# A nanobody interface with a bacterial DUF1858 domain-containing protein

The starting design is a 113-residue nanobody (VHH) set against a mostly helical surface of a bacterial DUF1858 domain-containing protein. All structures and outcomes here are computed predictions, and none is measured.

Target sequence: MTSSGTVVHLQSKAMDRTGITREQLETMRIKDLLDAFPETAAVLYNHFGASCFGCPAVQKERLETGVLVHQADADHFYRDVMEEIQSVRTEKLD

Starting design: DVQLQASGGGSVQAGGSLRLSCVASQNLSSFIGMGWYRQVPGSQRERVALIFLENIDYAGSVEGRFTISRDNAKNSIYLQMNNLKPEDSAVYYCRAYLNRGYWGQGTQVTVSS

Structure prediction before any mutation:
Amino acid sequence: MTSSGTVVHLQSKAMDRTGITREQLETMRIKDLLDAFPETAAVLYNHFGASCFGCPAVQKERLETGVLVHQADADHFYRDVMEEIQSVRTEKLD
Amino acid sequence: DVQLQASGGGSVQAGGSLRLSCVASQNLSSFIGMGWYRQVPGSQRERVALIFLENIDYAGSVEGRFTISRDNAKNSIYLQMNNLKPEDSAVYYCRAYLNRGYWGQGTQVTVSS
């Protein structure tokens, strides 16, 4: 059993460092996302428009509800959010 | 495609100042967001300052000492860094968001005590 310490994590690869999952994002509120990952503000604006920044009630809605209400493309939205978080928080840039 | 070129890094003693510049290949007025990040080897990149629409957000560790600004006529964003501390030593990167995020190449800042 070589490299057993590293292989032990085969099943539970949730969020190690910047690997937040779409499932985790779907349950977050807009406010929670902006508090934890302020870098995603531009992504939210691009997909949801300006309304999510001016109204406290809108900021309390869940991301999955925001996708529906703002008629965003869910696959592209979550991809863009995850990519922004990963790009900003990764230690590997050339 | 968008290209960002950062410059202005260097060595300075604690208490000194530096101004970083980042020039974009496209009109800055098109970008939704822009900002500066920094990274020490072996650590994750950390936010320094972001401009998003009319709002500016600073990391707590630099608030009051650093000022981000932009000059649309020169397609540039700037980071004025005052009262520099050794812990500000890092590679600084500019980032801009249009329809996706773009990174500039890093510029090294070294603050000696």

Numbering is sequential along each chain and follows no antibody scheme. Binder Ile32 in CDR1 and Phe52 and Leu53 in CDR2 gather around target Tyr45. In CDR3, Tyr97 spans target Ala42, Val43 and Glu84, while Arg95 engages target Glu84 and Ser87. Binder framework residues Tyr37, Gln44, Arg45 and Trp103 meet the target from Ser87 to Arg89.

Each trial mutates the parent sequence, meaning the best binder so far, and is compared with it.

## CDR1 and CDR2 around target Tyr45

Trial 1 makes p.Leu53Tyr/p.Gly101Pro. Binder Leu53 rests against target Tyr45, and Gly101 grazes target Glu84. The variant's predicted affinity comes out behind that of the parent sequence. It has no reliable placement on the target, so contacts cannot show which mutation is responsible.

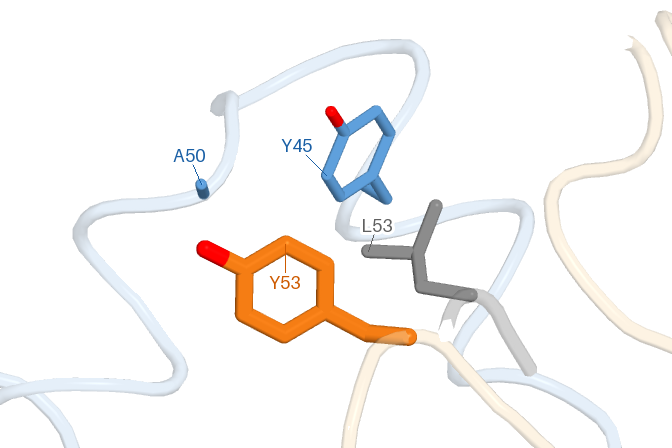
The p.Leu53Tyr site with target Tyr45 and Ala50, showing the old side chain in gray, the new one in orange and target residues in blue. In every panel, a dashed line is a polar contact in that particular model; the text follows the consensus of the predictions, so the two can differ.

Trial 2 makes p.Ile32His/p.Arg95Ser. Binder Ile32 touches target Ala42, Tyr45 and Asn46, while Arg95 forms a salt bridge to target Glu84 and a hydrogen bond to Ser87. The expectation is that this pair weakens binding. The modelled pose is uncertain, but losing either nonpolar packing or the charge pair could be costly.

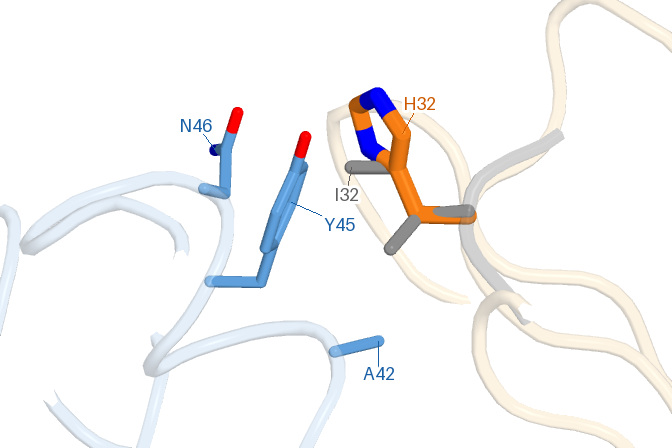
The p.Ile32His site, overlaid on the parent pose, with target Ala42, Tyr45 and Asn46.

Trial 3 makes p.Ile32Phe/p.Leu53Tyr/p.Asp57Asn. Binder Ile32 and Leu53 both touch target Tyr45, whereas Asp57 in CDR2 has no lasting contact. According to the prediction, the variant binds worse than the parent sequence. No dependable pose emerges, and the effects of the new rings and the lost charge cannot be separated.

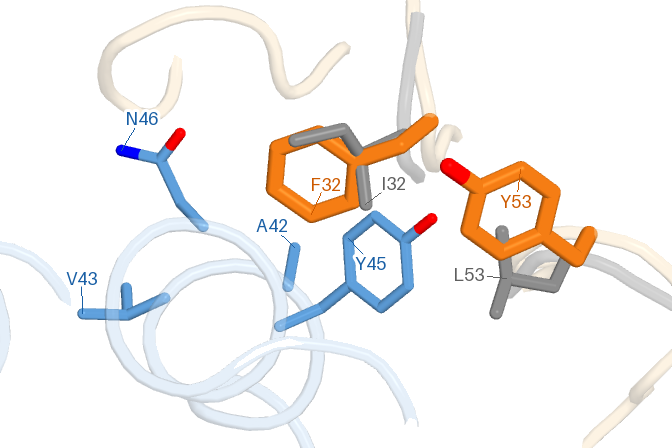
The p.Ile32Phe/p.Leu53Tyr sites, overlaid on the parent pose, with target Ala42, Val43, Tyr45 and Asn46.

Trial 4 isolates p.Leu53Tyr, changing only the leucine against target Tyr45. With this mutation included, the binder is expected to underperform the parent sequence. Its placement is unresolved, but the larger ring may fit poorly among the starting design's other residues.

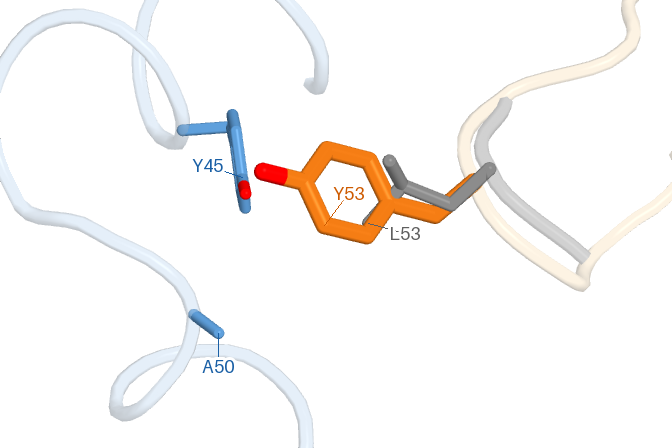
The p.Leu53Tyr site, overlaid on the parent pose, with target Tyr45 and Ala50.

Trial 5 makes p.Ile32Phe/p.Gly101Pro, replacing the isoleucine on target Ala42, Tyr45 and Asn46 and the glycine near target Glu84. With these mutations, the complex is predicted to form less readily. There is no trustworthy pose to explain the loss.

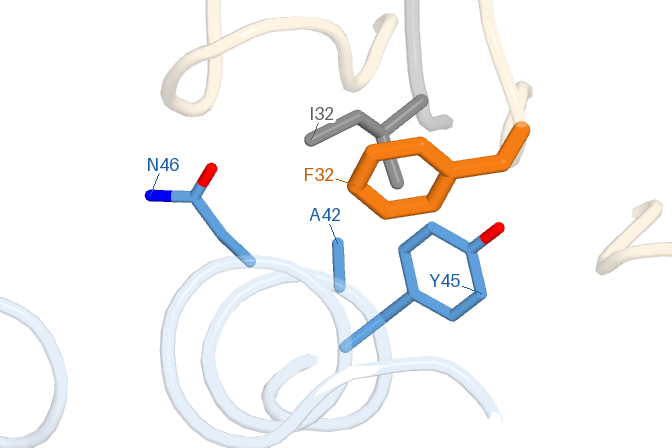
The p.Ile32Phe site with target Ala42, Tyr45 and Asn46.

Trial 6 changes the same isoleucine alone, with p.Ile32Arg. The variant's computed affinity appears lower than that of the parent sequence. Its contacts are uncertain, though a long, charged side chain probably suits this uncharged patch poorly.

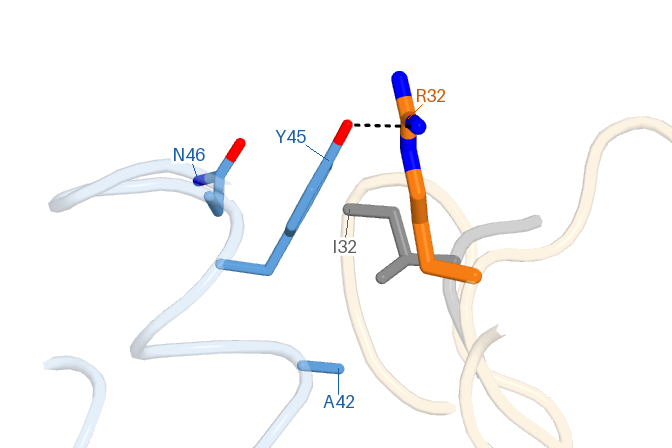
The p.Ile32Arg site with target Ala42, Tyr45 and Asn46.

## CDR3 and the target helices

Trial 7 makes p.Tyr97Gly, still on the starting design. Binder Tyr97 lies against target Ala42 and Val43 on one helix and Glu84 on another. In predicted affinity, the variant falls behind the parent sequence. No clear pose is found, plausibly because glycine has no side chain to span the helices and also loosens the loop.

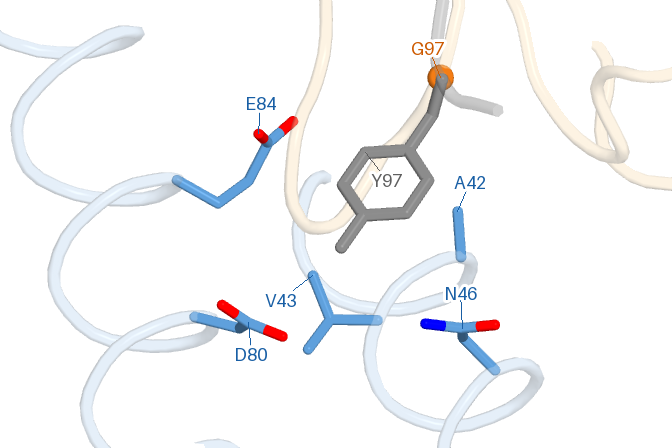
The p.Tyr97Gly site, overlaid on the parent pose, with target Ala42, Val43, Asn46, Asp80 and Glu84.

Trial 8 makes p.Arg95His/p.Gly101Pro. Binder Arg95 bonds with target Glu84 and Ser87, and Gly101 only brushes that glutamate. The expectation is that the pair strengthens binding greatly, and the variant becomes the parent sequence.

Binder His95 hydrogen bonds to target Glu84, replacing the arginine's interactions, and Pro101 settles against target Glu83 and Ser87. Proline restricts the backbone, so it may steady CDR3 while adding contact surface. Neither mutation is tested alone, however, and the same proline appears in the unfavorable trials 1 and 5, so credit belongs to the pair.

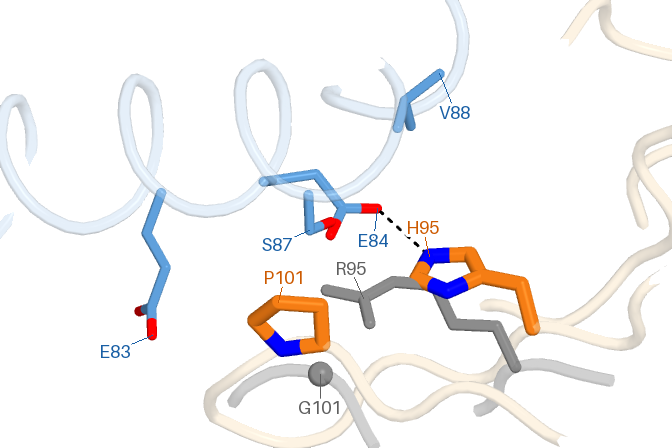
The p.Arg95His/p.Gly101Pro sites with target Glu83, Glu84, Ser87 and Val88.

Trial 9 makes p.Gly33Asn/p.Asp57Asn/p.Pro101Ile. Binder Gly33 in CDR1 skims target Ala42, Asp57 skims target Pro38, and Pro101 rests on target Glu83 and Ser87. The prediction has this variant binding worse than the parent sequence.

The pose shifts, with binder Asn33 against target Ala42, Ile101 against target Glu83 and Glu84, and Asn57 still hardly engaged. Binder Arg47 gains a salt bridge to target Glu39, and Tyr97 gains a hydrogen bond to target Asn46 but leaves Glu84. Binder Trp103 loses its hold on target Ser87 and Val88. The new polar contacts apparently fail to repay these losses.

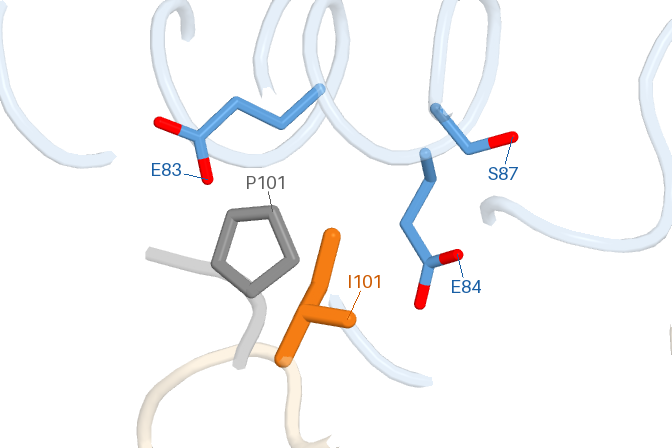
The p.Pro101Ile site with target Glu83, Glu84 and Ser87.

Trial 10 makes p.Tyr97Lys, replacing the ring on target Ala42, Val43 and Glu84. As long as it carries this lysine, the binder is predicted to trail the parent sequence by a wide margin. Its placement is unreliable. Although acidic target residues are nearby, a positive charge seems a poor substitute for a broad aromatic surface.

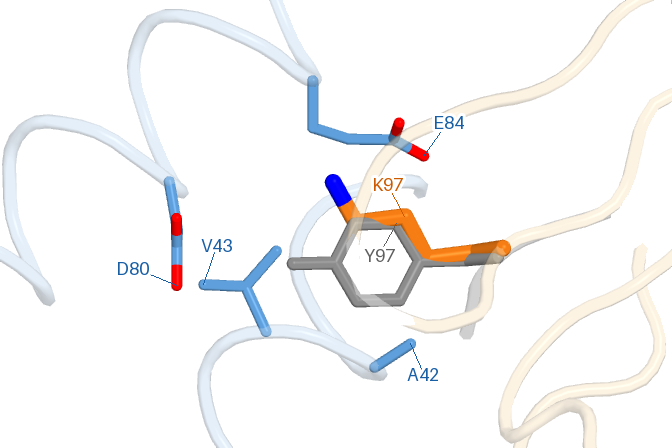
The p.Tyr97Lys site, overlaid on the parent pose, with target Ala42, Val43, Asp80 and Glu84.

## The CDRs along the helix bearing target Pro38

Trial 11 makes p.Leu50Met/p.Leu53Ile/p.Tyr97Phe. In CDR2, Leu50 touches target Pro38 and Leu53 touches target Tyr45, while binder Tyr97 bridges the helices. Upon these mutations, the modelled complex forms far less readily. Each change is chemically conservative, and without a settled pose the large loss remains unexplained.

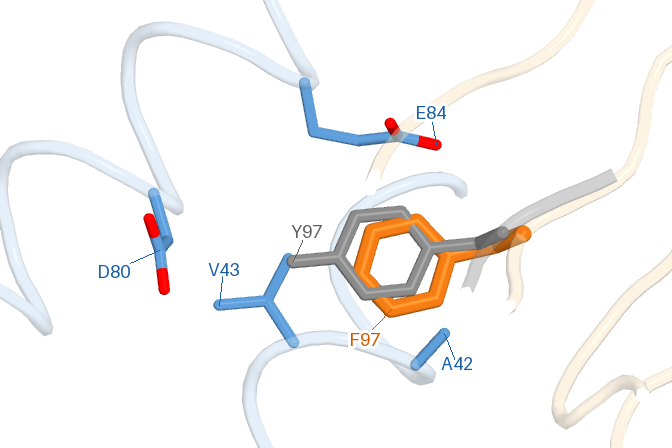
The p.Tyr97Phe site with target Ala42, Val43, Asp80 and Glu84.

Trial 12 makes p.Ile32Tyr/p.Gly33Met/p.Tyr97Glu. All the old residues meet target Ala42, the glycine only lightly. The predicted affinity appears far lower than that of the parent sequence. No pose can be trusted. The new glutamate may be repelled by target Asp80 and Glu84, but added bulk in CDR1 could also matter.

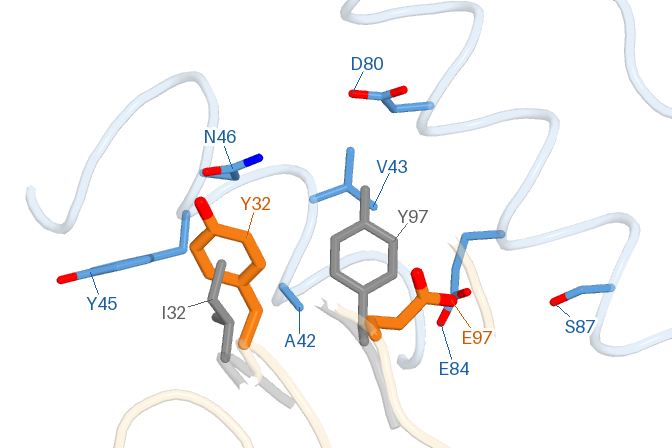
The p.Ile32Tyr/p.Tyr97Glu sites, overlaid on the parent pose, with target Ala42, Val43, Tyr45, Asn46, Asp80, Glu84 and Ser87.

Trial 13 makes p.Phe52Lys/p.Pro101Lys. Binder Phe52 nestles among target Ala41, Ala42, Tyr45 and Phe53, and binder Pro101 meets target Glu83 and Ser87. Set against the parent sequence, the computed affinity comes out far behind. The pose is undetermined, and either charge in a nonpolar patch or a looser CDR3 could be responsible.

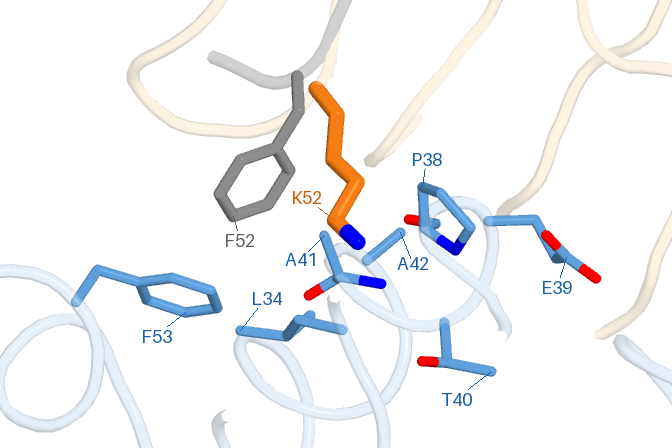
The p.Phe52Lys site, overlaid on the parent pose, with target Leu34, Pro38 through Ala42, and Phe53.

Trial 14 makes p.Leu50Asn, replacing the leucine against target Pro38. The mutation is expected to strengthen binding, and it joins the parent sequence. Binder Asn50 has no persistent target contact, so direct interactions do not explain the gain. A smaller, polar residue may simply be easier to accommodate here.

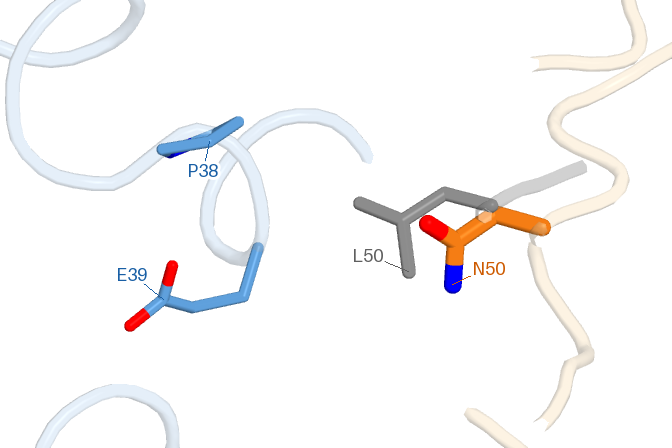
The p.Leu50Asn site with target Pro38 and Glu39.

## The patch around target Ala42 and Asn46

Trial 15 makes p.Ile32Phe/p.Leu53Tyr/p.Tyr97Trp. The isoleucine touches target Ala42, Tyr45 and Asn46, the leucine target Tyr45, and the tyrosine target Ala42, Val43 and Glu84. According to the prediction, the variant binds better than the parent sequence, and all three mutations are carried forward.

Binder Phe32 keeps the isoleucine's partners, and Tyr53 extends from target Tyr45 to Ala50 and Phe53. Binder Trp97 retains the old contacts, reaches target Asp80 and hydrogen bonds to target Asn46. The framework gains contacts with target Pro38, Glu39 and Ser87 but loses Thr90, and binder Phe52 leaves target Ala42 and Tyr45.

The larger rings plausibly cover this surface more fully. Binder Phe32 and Tyr53 also occur in earlier unfavorable variants, so their value may depend on Trp97 or on the mutations already retained.

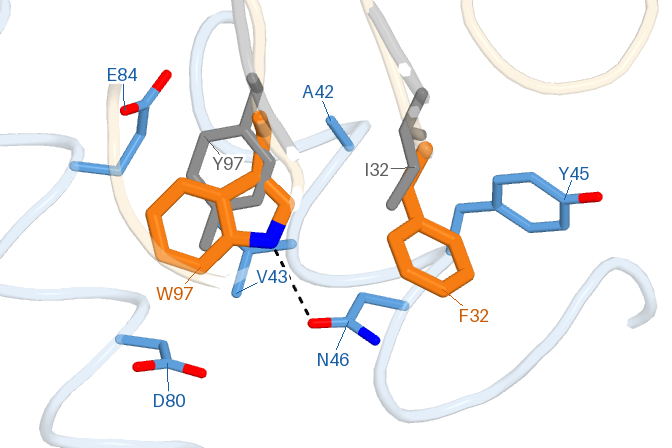
The p.Ile32Phe/p.Tyr97Trp sites with target Ala42, Val43, Tyr45, Asn46, Asp80 and Glu84.

Trial 16 makes p.Phe32Ala/p.Asn55Gly/p.Arg100Leu. Binder Phe32 covers target Ala42, Tyr45 and Asn46, while Asn55 in CDR2 grazes target Phe53 and Arg100 in CDR3 grazes target Glu83. With these mutations included, the binder is expected to fall far short of the parent sequence.

Binder Ala32 keeps target Ala42 and Asn46 but loses Tyr45. Binder Gly55 makes no stable contact, and Leu100 stays marginal. The missing ring is a likely cause, though it is not tested separately.

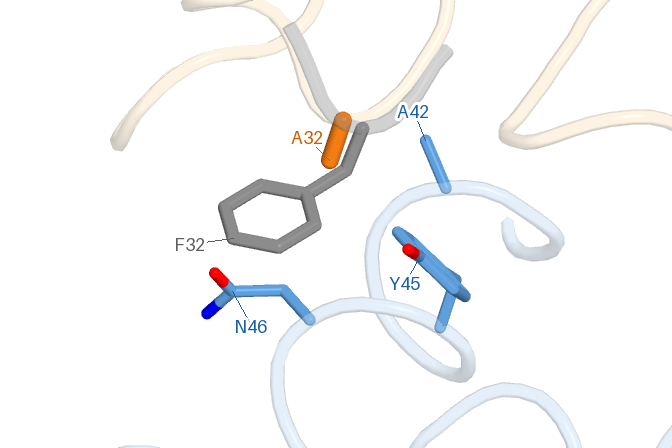
The p.Phe32Ala site with target Ala42, Tyr45 and Asn46.

Trial 17 makes p.Phe32Leu/p.Trp97Tyr, replacing rings that both touch target Ala42 and Asn46. The modelled affinity seems far lower than that of the parent sequence.

Binder Leu32 loses target Ala42, Tyr97 lacks the contacts with target Asn46 and Asp80, and binder Tyr53 leaves target Phe53. Binder Trp103 adds packing against target Ser87, apparently too little to compensate. This suggests that the larger rings matter, although their separate shares are unknown.

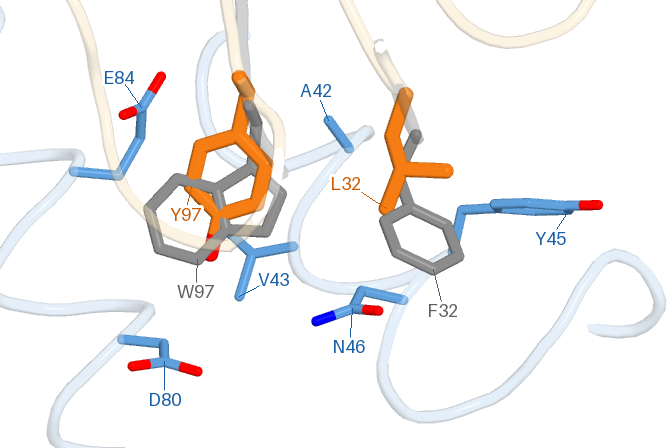
The p.Phe32Leu/p.Trp97Tyr sites with target Ala42, Val43, Tyr45, Asn46, Asp80 and Glu84.

## The whole interface

The best design is the trial 15 variant, which differs from the start by p.Ile32Phe/p.Leu50Asn/p.Leu53Tyr/p.Arg95His/p.Tyr97Trp/p.Gly101Pro. It is predicted to bind far better than the starting design, and its interface is modelled with confidence.

Final design: DVQLQASGGGSVQAGGSLRLSCVASQNLSSFFGMGWYRQVPGSQRERVANIFYENIDYAGSVEGRFTISRDNAKNSIYLQMNNLKPEDSAVYYCHAWLNRPYWGQGTQVTVSS

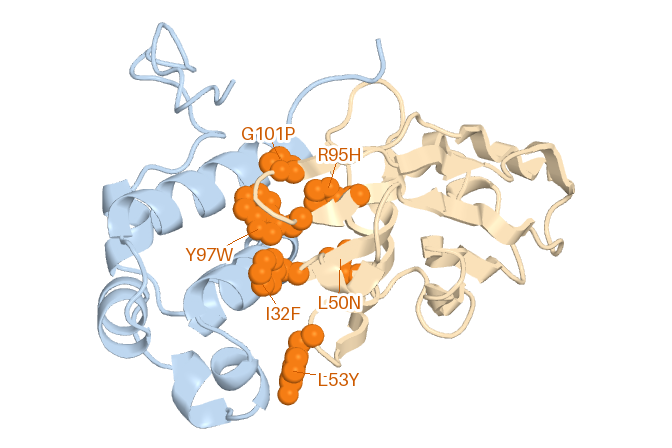
The final complex, with the target in pale blue, the binder in pale orange and side chains that differ from the start as orange spheres.

The predictions favor aromatic coverage of the target between Ala41 and Phe53, supplied jointly by binder Phe32, Phe52, Tyr53 and Trp97. The tryptophan also bridges the helices and hydrogen bonds to target Asn46. Facing target Glu83, Glu84 and Ser87, they favor a hydrogen-bonding histidine at binder position 95 paired with a rigid proline at 101. At binder position 50, they prefer asparagine to leucine.

The unmutated framework completes the modelled interface. Binder Gln44 and Arg45 hydrogen bond to the target backbone at Arg89 and Ser87 respectively, while binder Tyr37 and Trp103 lie against target Val88.

The predictions disfavor arginine at binder position 32, glycine or lysine at 97, and tyrosine at 53 added alone to the starting design. They also count against combinations that shrink or put charge into the aromatic cluster, or that replace binder Pro101.